The binding site on this DUF3127 domain-containing protein posed a problem of mixed chemistry. Across helix, strand and loop, hydrophobic side chains lay among charged ones, so a binder had to cover greasy surface without stripping water from polar groups and leaving them unpaired. All structures and binding outcomes described here were computed rather than measured.

Target sequence: MEIKGRISWVGEIQETGKENRVSFEVTELEGTYPNSLVLDIYGNEKVENFFKFNMIEDEVSVEYNSRVFTTADGRKFNNLSSWKITK

Starting binder, a 126-residue nanobody: QVQLQESGGGLVMTGGSLRLSCAVSGRISNNYAMAWFRQAPGKEREFVSGMFLALGSTYSADSVKDRFTISRDKTKNTVYLQMNSLKPEDTAVYYCAAINLSSGLRVGEVRAVDYWGQGTQVTVSS

Predicted starting complex, target first:
Amino acid sequence: MEIKGRISWVGEIQETGKENRVSFEVTELEGTYPNSLVLDIYGNEKVENFFKFNMIEDEVSVEYNSRVFTTADGRKFNNLSSWKITK
Amino acid sequence: QVQLQESGGGLVMTGGSLRLSCAVSGRISNNYAMAWFRQAPGKEREFVSGMFLALGSTYSADSVKDRFTISRDKTKNTVYLQMNSLKPEDTAVYYCAAINLSSGLRVGEVRAVDYWGQGTQVTVSS
């Protein structure tokens, strides 16, 4: 899956024991109500590379995977993980 | 409030070594990178080496990556730059910097720096 847009928000690095994670938002450039997604990056090397090469307002194409996480009490969440960011 | 104090600059011969220190007063969260920048006369301030505090990893500009090493002593709240195989082109004022990663700016850009030290002069003679 792919979203094209500008990086509109960058979150804080989260330490999860074995690997680090960061979230960022991509907002599509066109439309009255542009679509947006929050995407996660997992892994120290990928998080490091994100901050080396990207910043807010960069226009990017992001390729991502979607998985459903289901909690013990049955709530469902979409987990969107980025695996490729290109300019 | 965070304050950065550099020390360890001086005059050194080509091929020599020098270690810079940056004493950090106050708390810096793990959502920061610590970095060294330098400014030669008549030039813009440029990135030298940085460390992601949460990740523990380091990165350096291509021109210094085989010669300079950034490190941290958490117990002393101090960041170091070990400079080896120094060249005349390394002559500059060296600045300690704290980069807030939540700014959304790329690390290595001057605009991303929240806190600067006052600088320490390094002079490499022939």

Numbering is sequential along each chain, not by an antibody scheme. Each variant was compared with the parent sequence, meaning the best design up to that point.

## Variant 1: S57Q

Binder Ser57, in the CDR2 loop, hydrogen-bonded to target Glu48. After S57Q, the binder was predicted to hold the target far more loosely than the parent sequence did. The variant could not be placed reliably and was dropped. Glutamine was perhaps too long to reproduce serine's bond.

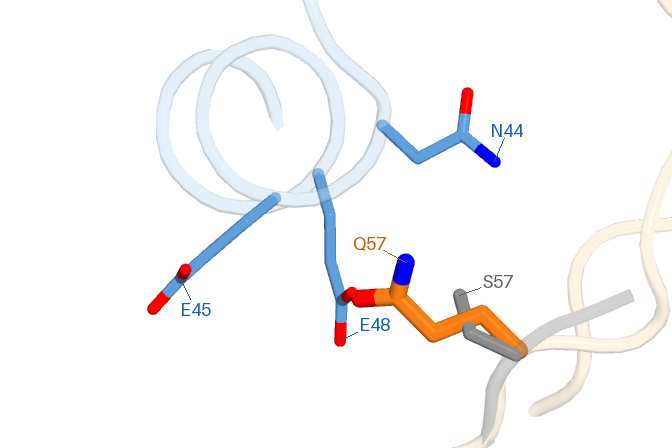
S57Q laid onto the parent's pose, with the old side chain gray, the new one orange, and target Asn44, Glu45 and Glu48 blue. Only one of the repeated predictions is pictured each time, with dashes for its possible hydrogen bonds; the text follows the consensus of the predictions, so the two can differ.

## Variant 2: N30L

In CDR1, binder Asn30 hydrogen-bonded to target Glu15. Set against the parent sequence, N30L came out worse in the predictions and was discarded. Its binding geometry was uncertain, but leucine's side chain cannot hydrogen-bond, a plausible cost.

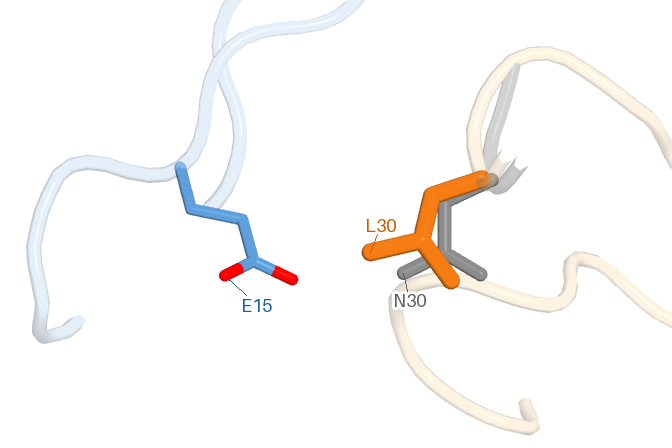
N30L beside target Glu15.

## Variant 3: R106T

Binder Arg106, in CDR3, lay against target Lys52, Phe53, Asn54 and Met55. It hydrogen-bonded to the Phe53 backbone and formed a salt bridge with target Asp58, despite the target's positive Lys87 nearby. R106T hindered predicted binding and was rejected. No dependable pose emerged; short, neutral threonine presumably supplied neither the reach nor the charge.

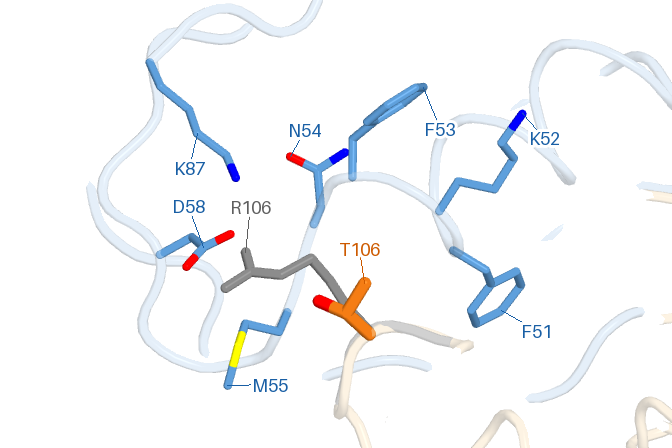
R106T with target Lys52, Phe53, Asp58 and Lys87.

## Variant 4: F52Y

Binder Phe52, in CDR2, rested on Glu48 and Phe51 in the target's helical region. What F52Y produced was weaker computed binding, so phenylalanine stayed. The new contacts were unresolved, though tyrosine's added hydroxyl may have lacked room or a polar partner.

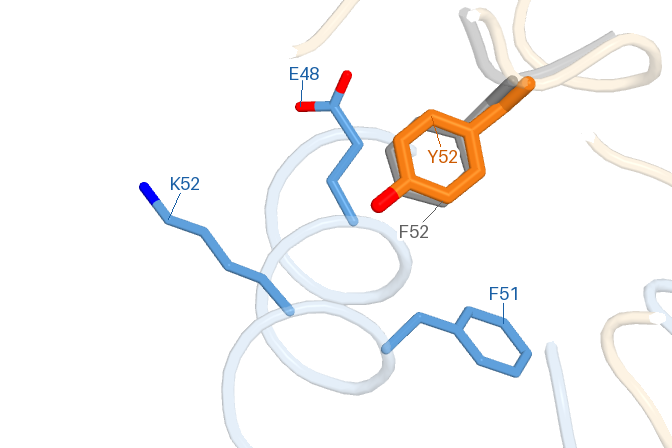
F52Y facing target Glu48, Phe51 and Lys52.

## Variant 5: F52N

F52N replaced the same ring, against target Glu48 and Phe51, with a small amide. In silico, it lowered affinity sharply and was not kept. There was no trustworthy complex to inspect, but lost aromatic packing was a likely cause.

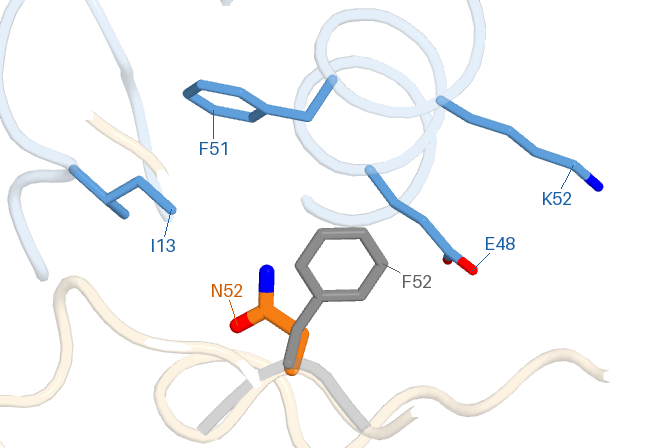
F52N with target Ile13, Glu48, Phe51 and Lys52.

## Variant 6: L55M

Binder Leu55, in CDR2, nestled against target Asn20, Asn44, Val47 and Glu48. Versus the parent sequence, the L55M variant was predicted to be the stronger binder, and it became the new parent. Methionine touched the same residues, so its flexible, unbranched chain may simply have fitted this partly polar surface better.

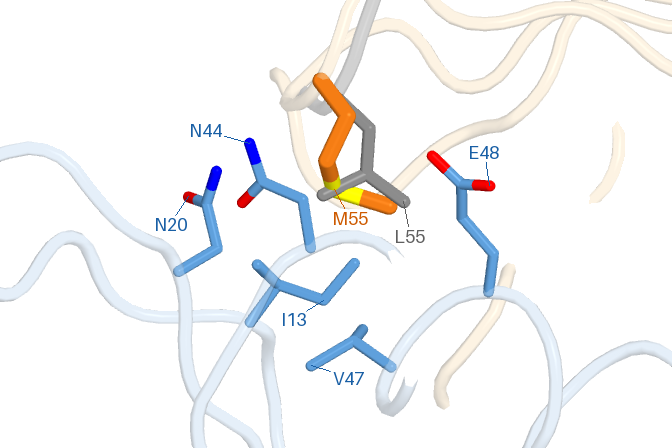
L55M among target Asn20, Asn44, Val47 and Glu48.

## Variant 7: V107Q

Binder Val107, in CDR3, leaned on target Phe51 and Lys52 and shared a backbone-to-backbone hydrogen bond with Phe51. After V107Q, the modelled hold was looser than the parent's, and valine was retained. Glutamine only grazed Phe51, suggesting that a compact hydrophobic side chain had helped seat the backbone.

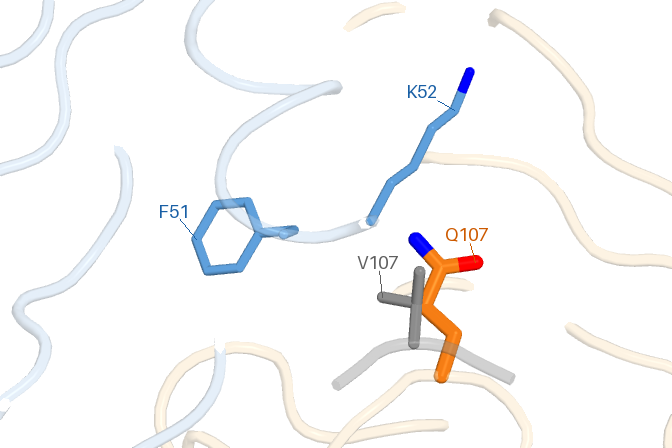
V107Q near target Phe51 and Lys52.

## Variant 8: Y32W/N100Y

Neither binder Tyr32 in CDR1 nor Asn100 in CDR3 touched the target consistently. Against the parent sequence, Y32W/N100Y was computed to be better, and both substitutions were carried forward. Trp32 still made no lasting contact, but Tyr100 hydrogen-bonded to target Glu12, and binder Arg111 now met target Met55. Tyrosine's longer reach may have helped, although neither substitution was tested alone.

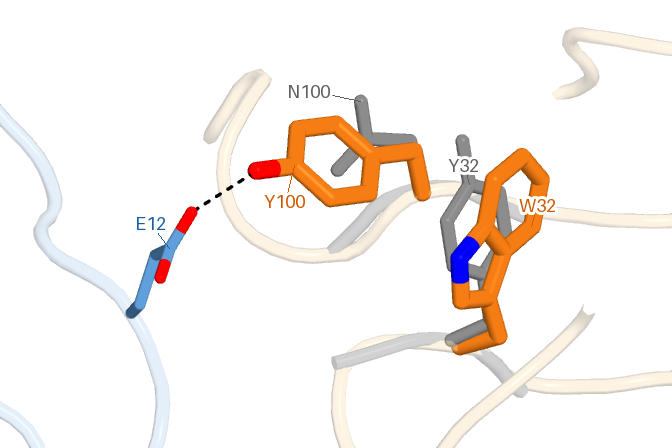
Y32W/N100Y with target Glu12.

## Variant 9: N31R/G104F

Binder Asn31, in CDR1, touched target Glu12 and hydrogen-bonded to the backbone of target Ile13. Binder Gly104, in CDR3, bonded backbone to backbone with target Ile56. N31R/G104F greatly hindered predicted binding and was dropped. No convincing placement was found. Either bulky replacement could have disrupted a close approach to the target's backbone.

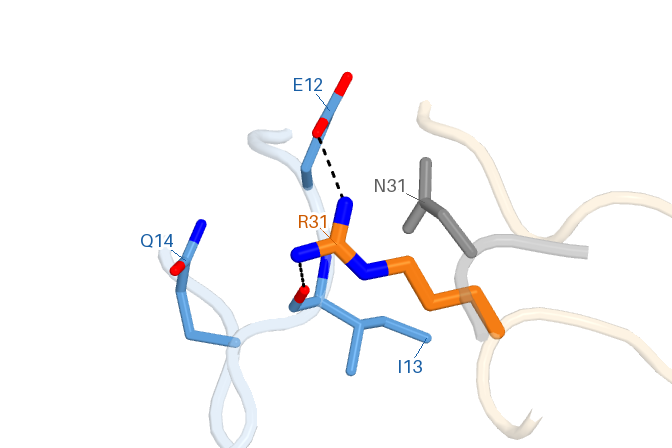
N31R beside target Glu12, Ile13 and Gln14.

## Variant 10: Y59N/S103D

Binder Tyr59, in CDR2, lay against target Lys52, while binder Ser103, in CDR3, just brushed target Ile56. Y59N/S103D produced much weaker modelled binding and was discarded. Neither new residue kept a stable contact, and packing was also lost between binder Val107 and target Lys52, and between binder Arg111 and target Met55. The disturbance apparently spread, though either substitution could have started it.

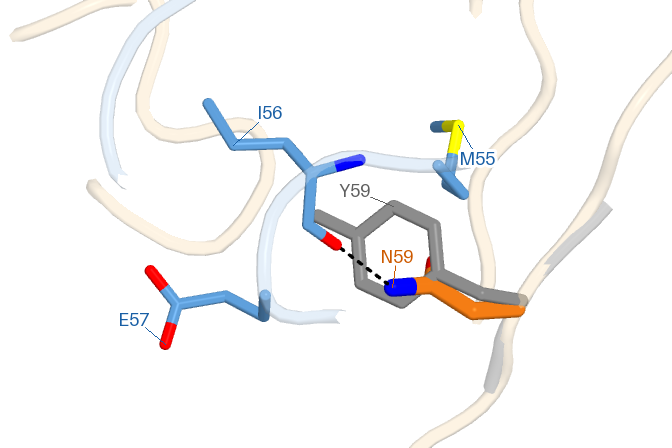
Y59N, with the old binder laid onto the new pose, and target Met55, Ile56 and Glu57.

## Variant 11: M55F

In the current parent, binder Met55 contacted target Asn20, Asn44 and Glu48. In silico, M55F lowered affinity, so methionine stayed. Phenylalanine touched those residues and target Val47 too, so the contacts alone did not explain the loss. A rigid ring may have adapted less well.

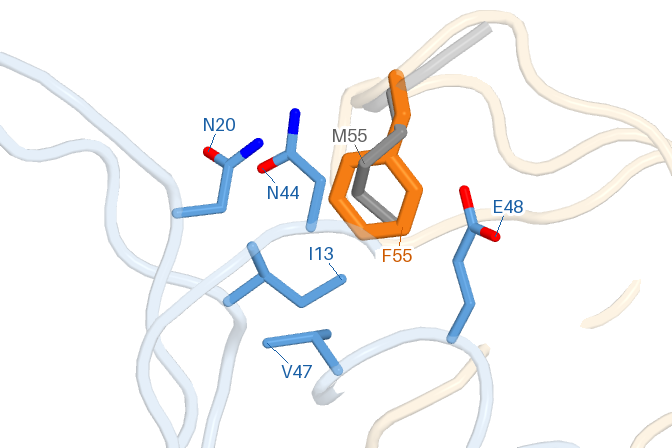
M55F among target Asn20, Asn44, Val47 and Glu48.

## Variant 12: F52H/M55F

This variant repeated M55F and also replaced binder Phe52, which by then touched target Glu48, Phe51 and Lys52. Versus the parent sequence, F52H/M55F was predicted to be by far the weaker binder and was rejected. Its pose was uncertain. Since M55F alone had cost less, the smaller, more polar histidine probably added to the damage.

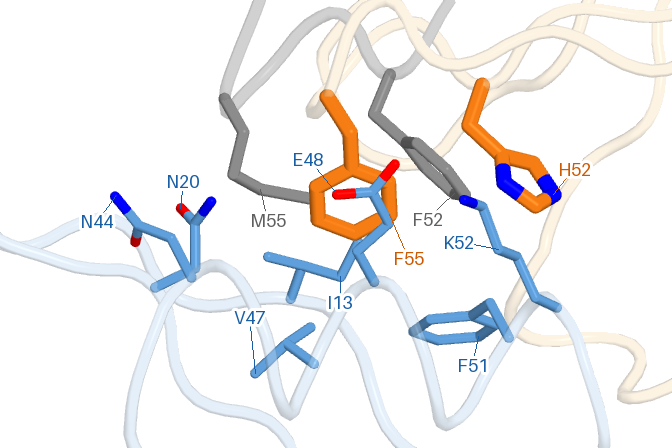
F52H/M55F with target Asn44, Glu48, Phe51 and Lys52.

## Variant 13: F52R/R106Y

F52R/R106Y replaced both the binder's ring against target Phe51 and its salt-bridge partner for target Asp58. Afterward, the computed hold was far looser than the parent's, and neither substitution was kept. No reliable arrangement emerged. Putting charge on a hydrophobic contact and removing it from an ion pair could each have hurt.

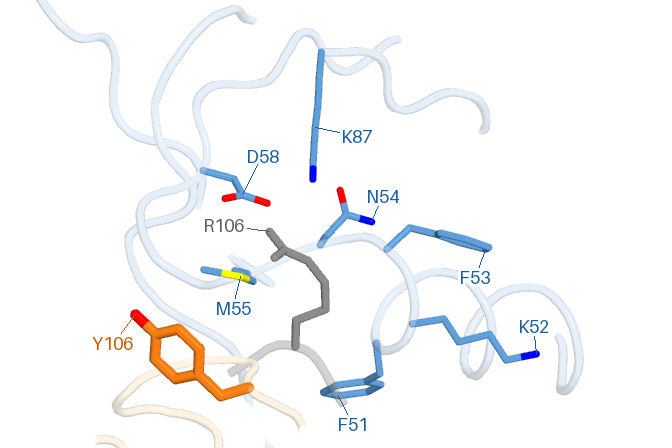
R106Y with target Phe53, Met55, Asp58 and Lys87.

## Variant 14: S102I

Binder Ser102, in CDR3, hydrogen-bonded to the backbone of Gly11 and touched Glu12, both in a target loop. Compared with the parent sequence, S102I was predicted to be worse and was set aside. Isoleucine still touched Glu12, but the Gly11 bond disappeared, as did binder Tyr100's bond to Glu12. The extra bulk may have disturbed that neighboring pair.

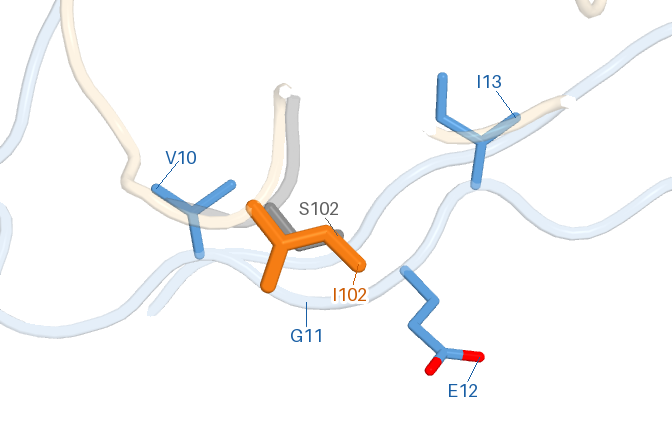
S102I beside target Val10, Gly11, Glu12 and Ile13.

## Variant 15: S102A

S102A removed the hydroxyl from the same serine, beside target Gly11 and Glu12. It helped predicted binding and entered the parent sequence. Alanine kept the Glu12 contact and spared binder Tyr100's hydrogen bond. The lost Gly11 bond had perhaps never repaid the cost of taking serine's hydroxyl out of water.

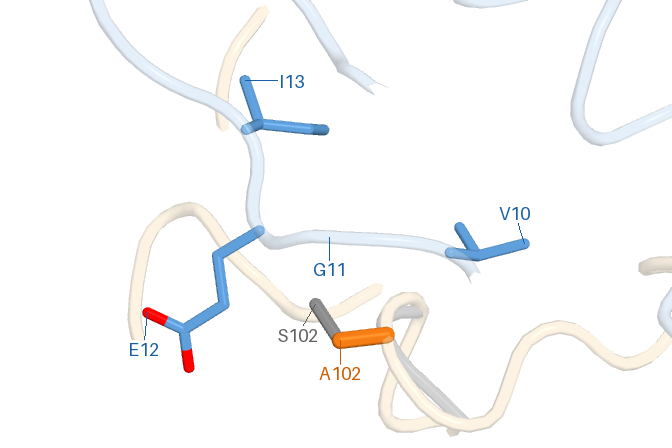
S102A beside target Val10, Gly11, Glu12 and Ile13.

## Variant 16: A33F

Binder Ala33, in CDR1, had no persistent contact with the target. What A33F produced was tighter computed binding, and it was carried forward. Phenylalanine made no such contact either, leaving the gain unexplained. It might have braced the binder's own loops.

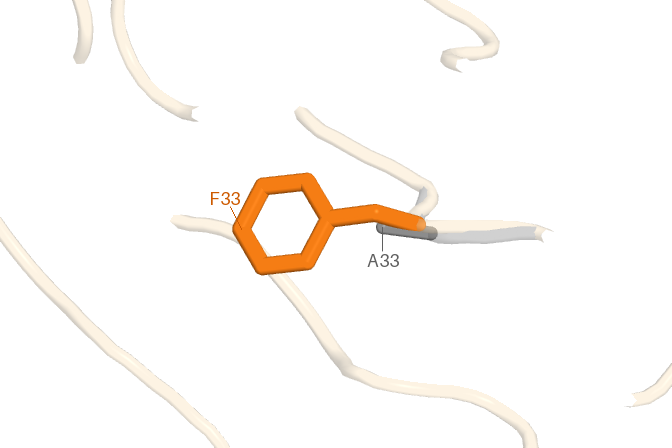
A33F, with no target residue close enough to draw.

## Variant 17: A102Q

Binder Ala102 sat against target Glu12. In silico, A102Q lowered affinity, and alanine stayed. Glutamine touched both target Gly11 and Glu12, but binder Tyr100 again lost its bond to Glu12. With polar glutamine and nonpolar isoleucine behaving alike, size was the likely problem.

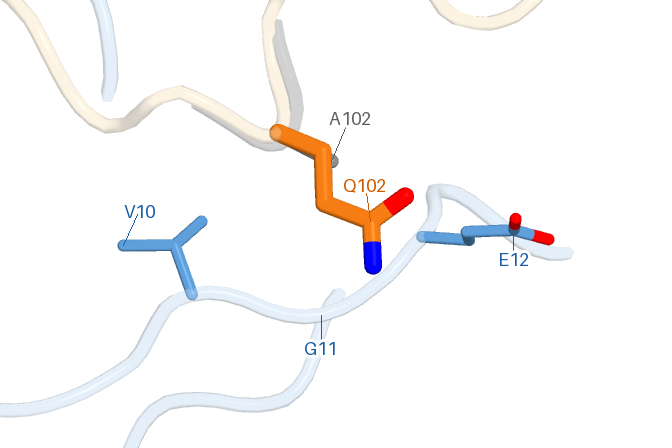
A102Q beside target Val10, Gly11 and Glu12.

## What the predictions favored

The best design carried Y32W/A33F/L55M/N100Y/S102A. It was predicted to bind far better than the starting nanobody, with a confidently modelled interface.

Final sequence: QVQLQESGGGLVMTGGSLRLSCAVSGRISNNWFMAWFRQAPGKEREFVSGMFLAMGSTYSADSVKDRFTISRDKTKNTVYLQMNSLKPEDTAVYYCAAIYLASGLRVGEVRAVDYWGQGTQVTVSS

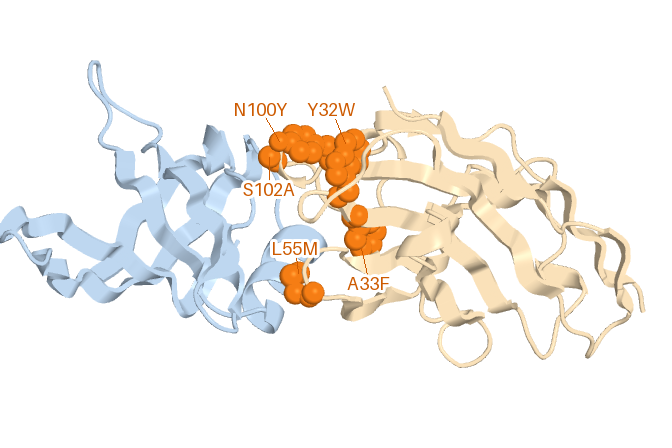
The whole final complex, with the target pale blue, the binder pale orange, and side chains that differ from the start as orange spheres.

Against the target's helical region, the predictions favored phenylalanine at binder position 52, flexible methionine at 55, a short hydrogen-bonding serine at 57 and compact valine at 107, with Tyr59 retained beside target Lys52. Binder Arg106 supplied reach and a positive charge for target Asp58.

Around target Glu12, they favored a small alanine at binder position 102 beside a hydrogen-bonding Tyr100, which arrived together with Trp32. Binder Phe33 helped without direct contact, while Asn31 and Gly104 kept their bonds to the target's backbone. Binder Asn30 was preferred to leucine, although its bond to target Glu15 was absent from the final model.

The predictions argued against more polar side chains at binder positions 52 and 107, a rigid ring at 55, extra length at 57 or 102, and loss of arginine at 106. Touching more of this target was not enough: the favored side chains fitted their places and left neighboring interactions intact.